The target was a plasmid stabilization system protein from Cyanophyceae.

Target sequence: MGTYSFSDAALADLETISVSLSEINPDLAIRFFEKVRDKCRQFAQFPNMGKNYSHIKTNLRGLIVENHIIFYFPRPDGIDIVRIINGYRDLESLNI

Starting nanobody, numbered sequentially rather than by an antibody scheme: EVQLVESGGGLVQAGGSLGLSCSASGLILSSSFVGWYRQAPGKQREFVARIYRLGNTIYADTVKGRFTISRDNAKNTVYLQMNSLKPEDTAVYYCSSQDFGLQEYWGQGTLVTVSS

Folding the sequences together gives this model.
Amino acid sequence: MGTYSFSDAALADLETISVSLSEINPDLAIRFFEKVRDKCRQFAQFPNMGKNYSHIKTNLRGLIVENHIIFYFPRPDGIDIVRIINGYRDLESLNI
Amino acid sequence: EVQLVESGGGLVQAGGSLGLSCSASGLILSSSFVGWYRQAPGKQREFVARIYRLGNTIYADTVKGRFTISRDNAKNTVYLQMNSLKPEDTAVYYCSSQDFGLQEYWGQGTLVTVSS
Repeated sequence: MGTYSFSDAALADLETISVSLSEINPDLAIRFFEKVRDKCRQFAQFPNMGKNYSHIKTNLRGLIVENHIIFYFPRPDGIDIVRIINGYRDLESLNI
Repeated sequence: EVQLVESGGGLVQAGGSLGLSCSASGLILSSSFVGWYRQAPGKQREFVARIYRLGNTIYADTVKGRFTISRDNAKNTVYLQMNSLKPEDTAVYYCSSQDFGLQEYWGQGTLVTVSS
């Protein structure tokens, strides 16, 4: 079974996004958290499913949850999530 | 072996207060996402509150302003302080620890009954 891990930066991103969403509507934060978990489990089974972002960083891939990009590096047996970024930001200026 | 144990449930009058505890063994709660959920008879389990790794908290609208989630790292324990209780808060309360990457753990639950 495929596995996934979160970097410290990605955990902080998830926390920040969840808090911001909860200020609008707590249900948004709850659903976002669950969708992130479910998508990470799914992509851990099929690590190369995500969109190619190699132009930002070699081997970088991304998957989308509710206007956010979950950036990760694939492994043969899963994925390593490195950042969760709002998709409206300038992605080229981010430190990944 | 990982175990989560809830305690502090009981019978309380409407308007009253009750504190729940979730103690862990085999797992460090400050390194995970810890949430409280509840399930009333015949209903689906619903989210109550979550405390994140860095200490931020979120609450369901139905409990916001009345319930407070907190964590004591030295005791490896997460708490749910419930104030201004209503009969609608009657449920079995579960704590959950979610280690993003490996496993999700649940306690057995503790019953809270709020009488009118």

All structures and binding effects described here were computed predictions, not laboratory measurements.

## Mutant 1: R53→H, L54→N

In the binder's CDR2, R53 formed a salt bridge with target D8 and touched L11, while L54 lay against target A12 and E15. Judged against the starting design, the first incumbent, the mutant's predicted hold was looser. H53 kept only target L11, and N54 hydrogen-bonded to E15 but left A12. The lost charge pair may have mattered, although neither replacement was isolated.

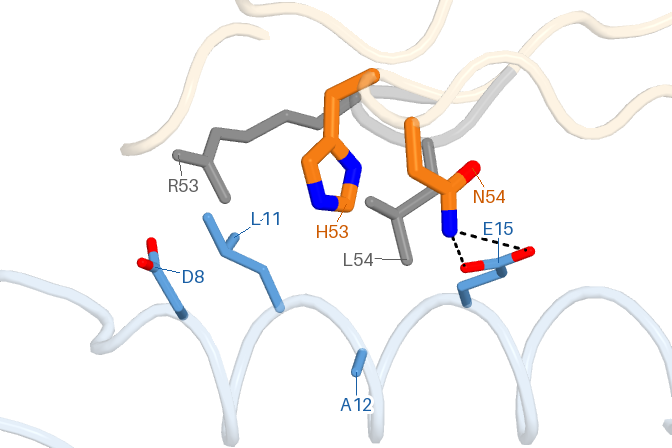
R53→H and L54→N beside target D8, L11, A12 and E15, with old side chains gray, new ones orange and target residues blue. In every panel, a dashed line is a polar contact in that particular model; only those that persist from model to model count as bonds in the text.

## Mutant 2: R53→K, G101→L

Binder R53, the partner of target D8 and L11, changed together with CDR3's G101, which grazed target Y4. Modelled binding deteriorated sharply versus the incumbent. The mutant could not be placed reliably, so no contacts explained the loss. Keeping a positive charge at position 53 was evidently insufficient in this combination.

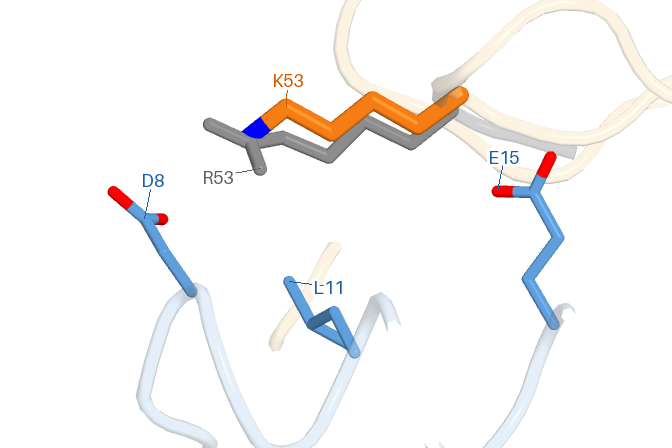
R53→K near target D8, L11 and E15.

## Mutant 3: Y52→N

Y52 in CDR2 rested against target E15, S18 and F33 and hydrogen-bonded to S18. The mutant was expected to bind far less avidly than the incumbent. No dependable pose emerged. A short polar amide probably could not cover the helical surface as the ring had.

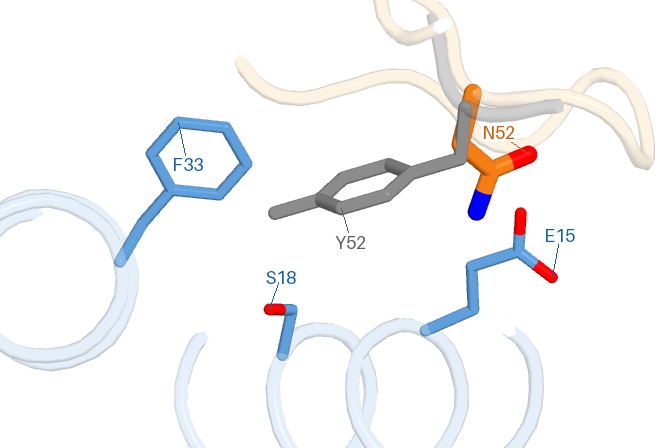
Y52→N with target E15, S18 and F33.

## Mutant 4: L54→R, Q98→N

Binder L54 touched target A12 and E15, with a backbone hydrogen bond to the latter, and Q98 in CDR3 touched target F33. The predicted hold was firmer, and this mutant became the incumbent. Both new residues kept the old contacts, leaving the gain unexplained. Arginine may have suited the negative charge of target E15, but either replacement could have been responsible.

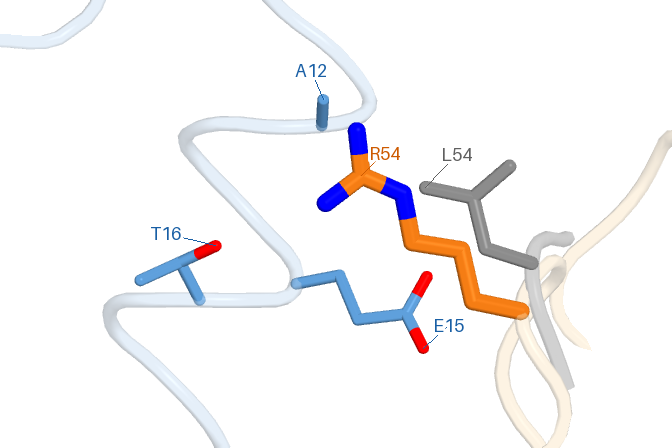
L54→R beside target A12, E15 and T16.

## Mutant 5: Y52→L

In the new incumbent, Y52 contacted target E15 and S18, still hydrogen-bonding to the serine. Computed binding held about steady, and the incumbent stayed. L52 touched only target E15, while binder R53 switched its salt bridge from target D8 to E15. A sizeable hydrophobic side chain seemed adequate here, even without the hydrogen bond.

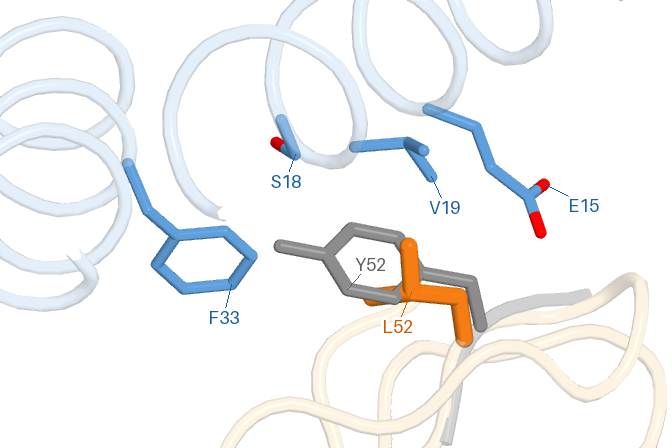
Y52→L among target E15, S18, V19 and F33.

## Mutant 6: F33→W, G101→D

The binder's F33, in CDR1, sat against target L11, L14 and F33, while binder G101 skimmed target Y4. The mutant was predicted to bind less avidly than the incumbent. W33 traded target L11 for E15, and D101 remained marginal. Binder R50 lost target F33, and binder Y52 lost its bond to target S18. The larger ring may have disturbed its neighbours, though the added charge could also have contributed.

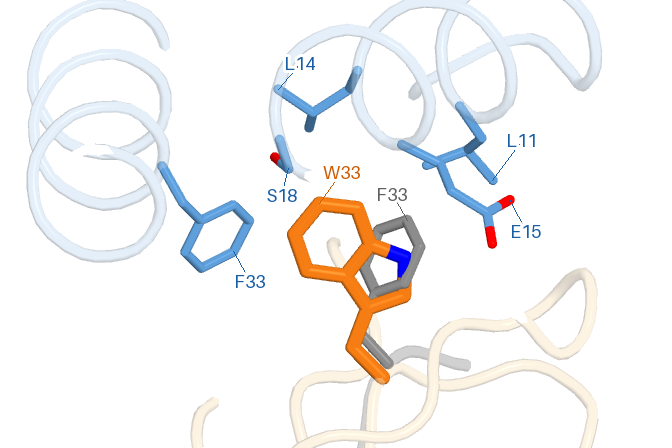
F33→W with target L11, L14, E15, S18 and F33.

## Mutant 7: Y52→A, R53→G

Between them, these CDR2 residues engaged target D8, L11, E15 and S18. Judged against the incumbent, the modelled hold was much looser. No trustworthy placement was found. Trimming two large adjacent side chains presumably removed packing and polar contacts together, and glycine may have made the loop floppier.

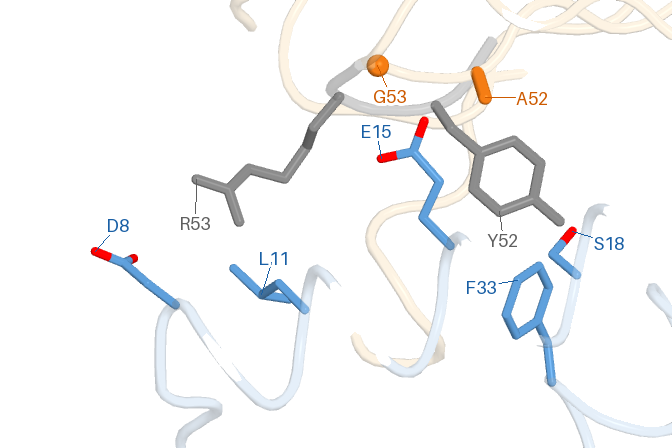
Y52→A and R53→G with target D8, L11, E15, S18 and F33.

## Mutant 8: Y52→S

This replacement exchanged the ring lying against target E15 and S18 for a small hydroxyl side chain. Predicted binding deteriorated versus the incumbent. S52 hydrogen-bonded to target E15, but binder R53 lost its bridge to target D8 and binder F33 lost target L11. Leucine had shed those two contacts without penalty, so hydrophobic bulk at position 52 may have made the difference. Size alone could not explain why asparagine had cost more.

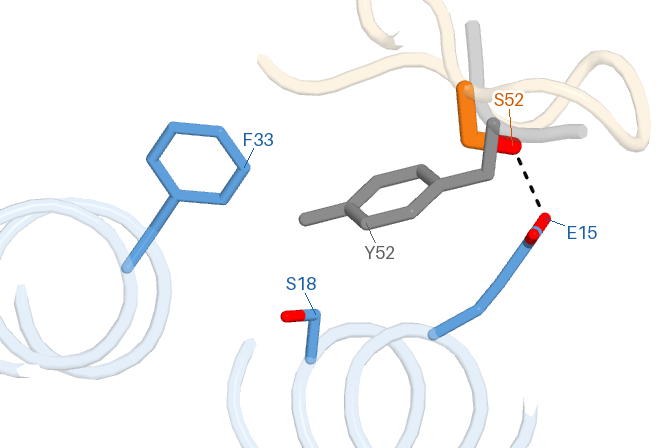
Y52→S near target E15, S18 and F33.

## Mutant 9: G55→T, I58→S

In CDR2, G55 brushed target E15 and I58 leaned on target S22. The mutant was expected to bind much less avidly than the incumbent. Its pose was too uncertain to interpret. Glycine permits backbone turns that threonine resists, and serine offers less nonpolar surface than isoleucine, so either replacement might have hurt.

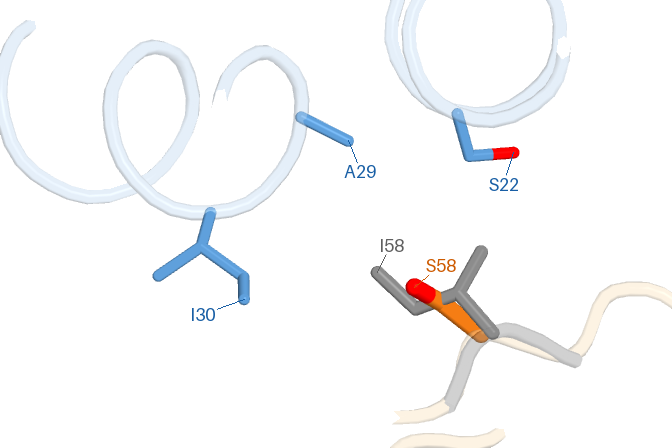
I58→S with target S22, A29 and I30, the mutant superimposed on the earlier design's pose.

## Mutant 10: F100→S, G101→N

F100 in CDR3 reached target Y4, F6, L14, F33, V36 and R37, whereas G101 hardly met target Y4. The computed hold was firmer, making this the new incumbent. S100 made little contact, but N101 formed a backbone hydrogen bond with target Y4 and touched S5. Binder L102 now met target F6 and L14, and binder N98 hydrogen-bonded to target R37. The loop apparently rearranged, letting leucine take over part of the ring's role. A residue with many contacts had still been replaceable.

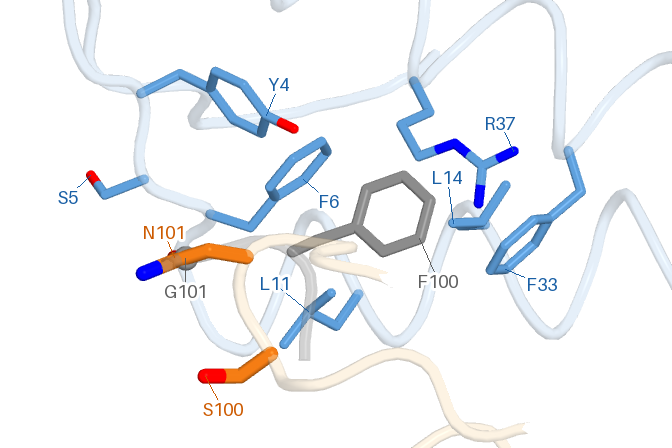
F100→S and G101→N with target Y4, S5, F6, L11, L14, F33 and R37.

## Mutant 11: R53→Q, N56→D

Binder R53 paired with target D8 and contacted L11 and E15, while N56 in CDR2 hydrogen-bonded to target E15 and touched V19. Modelled binding declined versus the incumbent. Q53 lost the salt bridge, and D56, despite a backbone hydrogen bond, put a negative charge beside target E15. Making CDR2 less positive probably suited this acidic helix poorly.

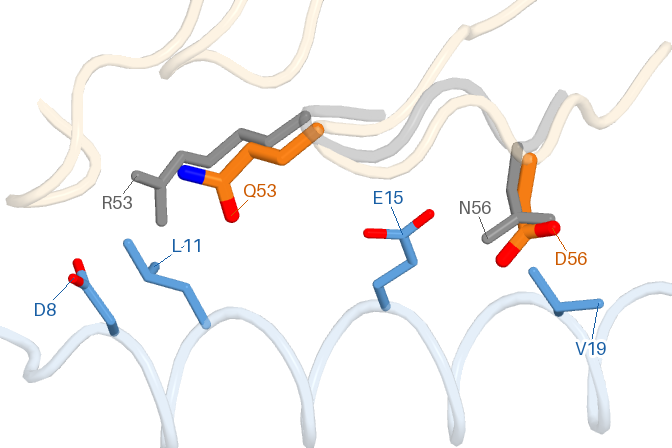
R53→Q and N56→D beside target D8, L11, E15 and V19.

## Mutant 12: Y59→T, N101→Y

Binder Y59 only grazed target P26, and binder N101 had a backbone bond with target Y4 and touched S5. The mutant was predicted to bind less avidly than the incumbent. Both positions kept their contacts, but binder N98 lost its hydrogen bond to target R37. That indirect loss was a possible cause, traceable to neither replacement alone.

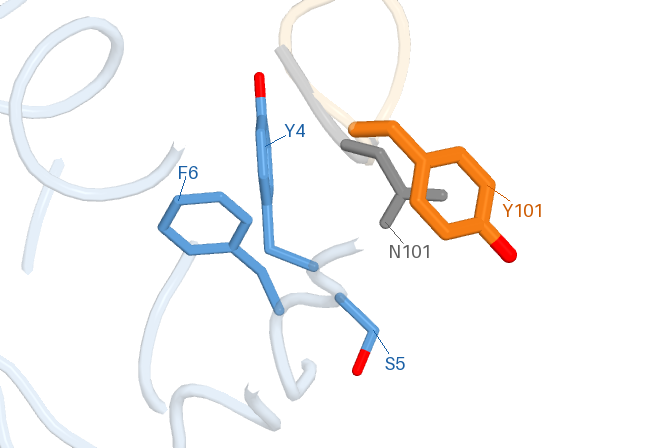
N101→Y alongside target Y4, S5 and F6.

## Mutant 13: L102→K

L102 in CDR3 nestled against target F6, L14, F33 and R37. The mutant's predicted hold was firmer, and it became the incumbent. The pose shifted, leaving K102 only skimming target Y4, S5 and F6. Framework Y37 gained a hydrogen bond to target E34 and binder F33 reached target E15, while binder R54, I58 and D61 lost target A12, S22 and P26, respectively. The benefit probably came from this reseating rather than from lysine's own contacts.

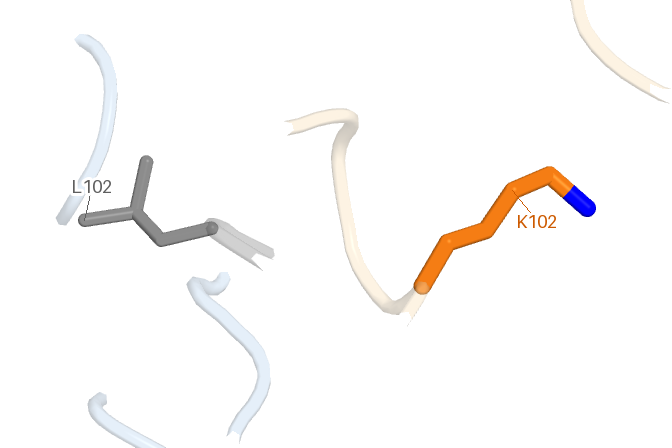
L102→K with the old binder superimposed on the new pose, and no target residue near enough to draw.

## Mutant 14: S100→D

Binder S100 now touched target D8 and hydrogen-bonded to its backbone. Computed binding deteriorated steeply versus the incumbent. D100 lost that bond and placed its carboxylate near that of target D8. With only one replacement involved, repulsion plus the missing bond was the likely explanation.

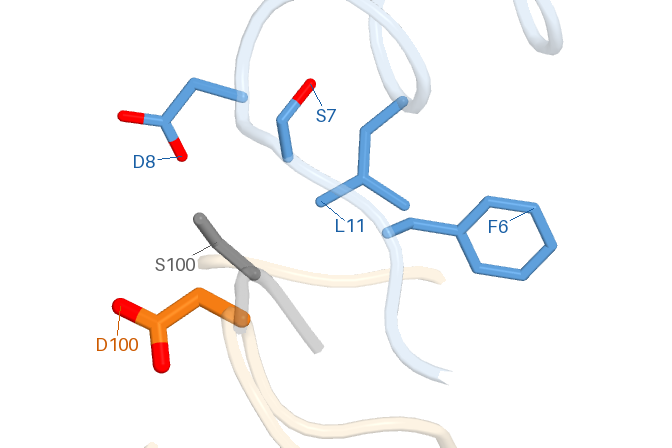
S100→D near target F6, S7, D8 and L11.

## Mutant 15: R53→F, E104→D

Binder R53 bridged to target D8 and touched L11. In CDR3, E104 hydrogen-bonded to target Y4 and formed salt bridges with R37 and R41. The mutant was expected to bind far less avidly than the incumbent. F53 lay against target D8, L11 and A12 without a charge pair, while D104 kept the polar links but no longer packed against target Y4 and R37. Losing arginine's charge or glutamate's reach, or both, may have been responsible.

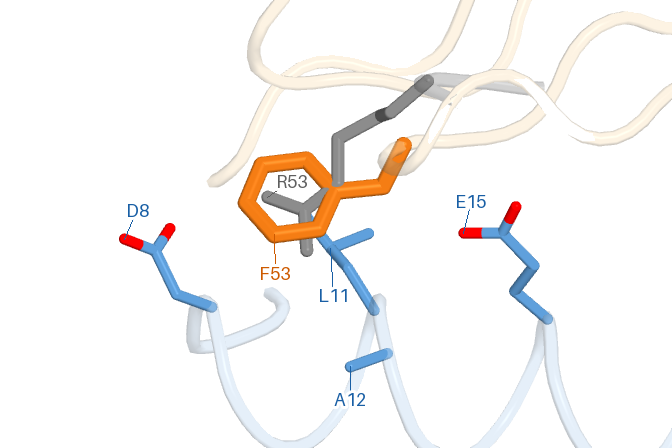
R53→F with target D8, L11, A12 and E15.

## Mutant 16: E104→L

Binder E104, the partner of target Y4, R37 and R41, was replaced alone. Judged against the incumbent, the modelled hold was far looser. L104 scarcely reached target R37, the pose moved, and binder Y37 lost target E34. The carboxylate had probably anchored CDR3 to the two arginines, which leucine could not do.

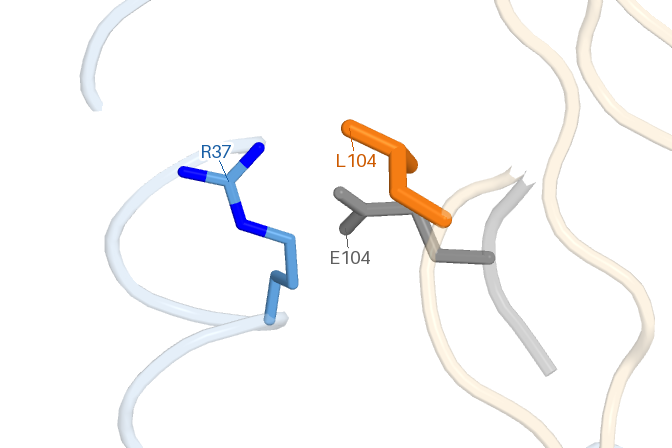
E104→L near target R37, with the old binder superimposed on the new pose.

## What the predictions favored

The best design was mutant 13, which carried L54→R, Q98→N, F100→S, G101→N and L102→K. It was predicted to bind far better than the start, with a confidently modelled interface.

Final sequence: EVQLVESGGGLVQAGGSLGLSCSASGLILSSSFVGWYRQAPGKQREFVARIYRRGNTIYADTVKGRFTISRDNAKNTVYLQMNSLKPEDTAVYYCSSNDSNKQEYWGQGTLVTVSS

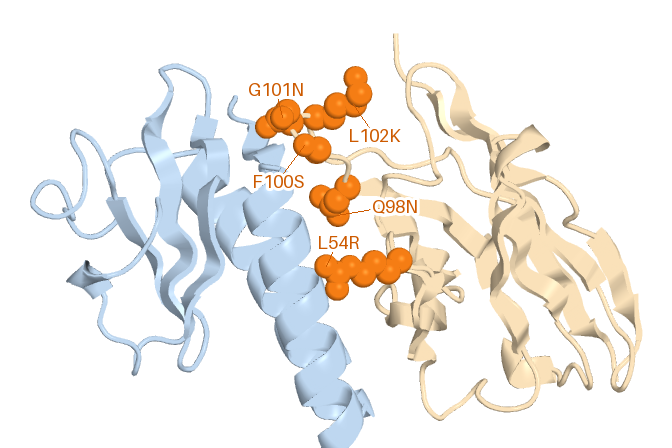
The whole final complex, with the target pale blue, the binder pale orange and side chains that differ from the start as orange spheres.

The predictions favored matched charges around a hydrophobic centre. Binder F33 covered target L11, L14 and F33, binder F47 and I58 met target I30, and position 52 did best with tyrosine or leucine. On one side, binder R53 and R54 faced the acidic target D8 and E15. Every mutant lacking R53 fared worse, though each carried a second replacement. On the other side, binder E104 paired with target R37 and R41.

Elsewhere in CDR3, the predictions favored compact polar residues, N98, S100 and N101, hydrogen-bonding along the target from Y4 to D8, followed by lysine rather than leucine at 102. They argued against acidic side chains beside target D8 or E15, small polar residues at binder position 52, and leucine at 104. Evidence from paired replacements also suggested caution about enlarging binder F33 or altering G55 and I58.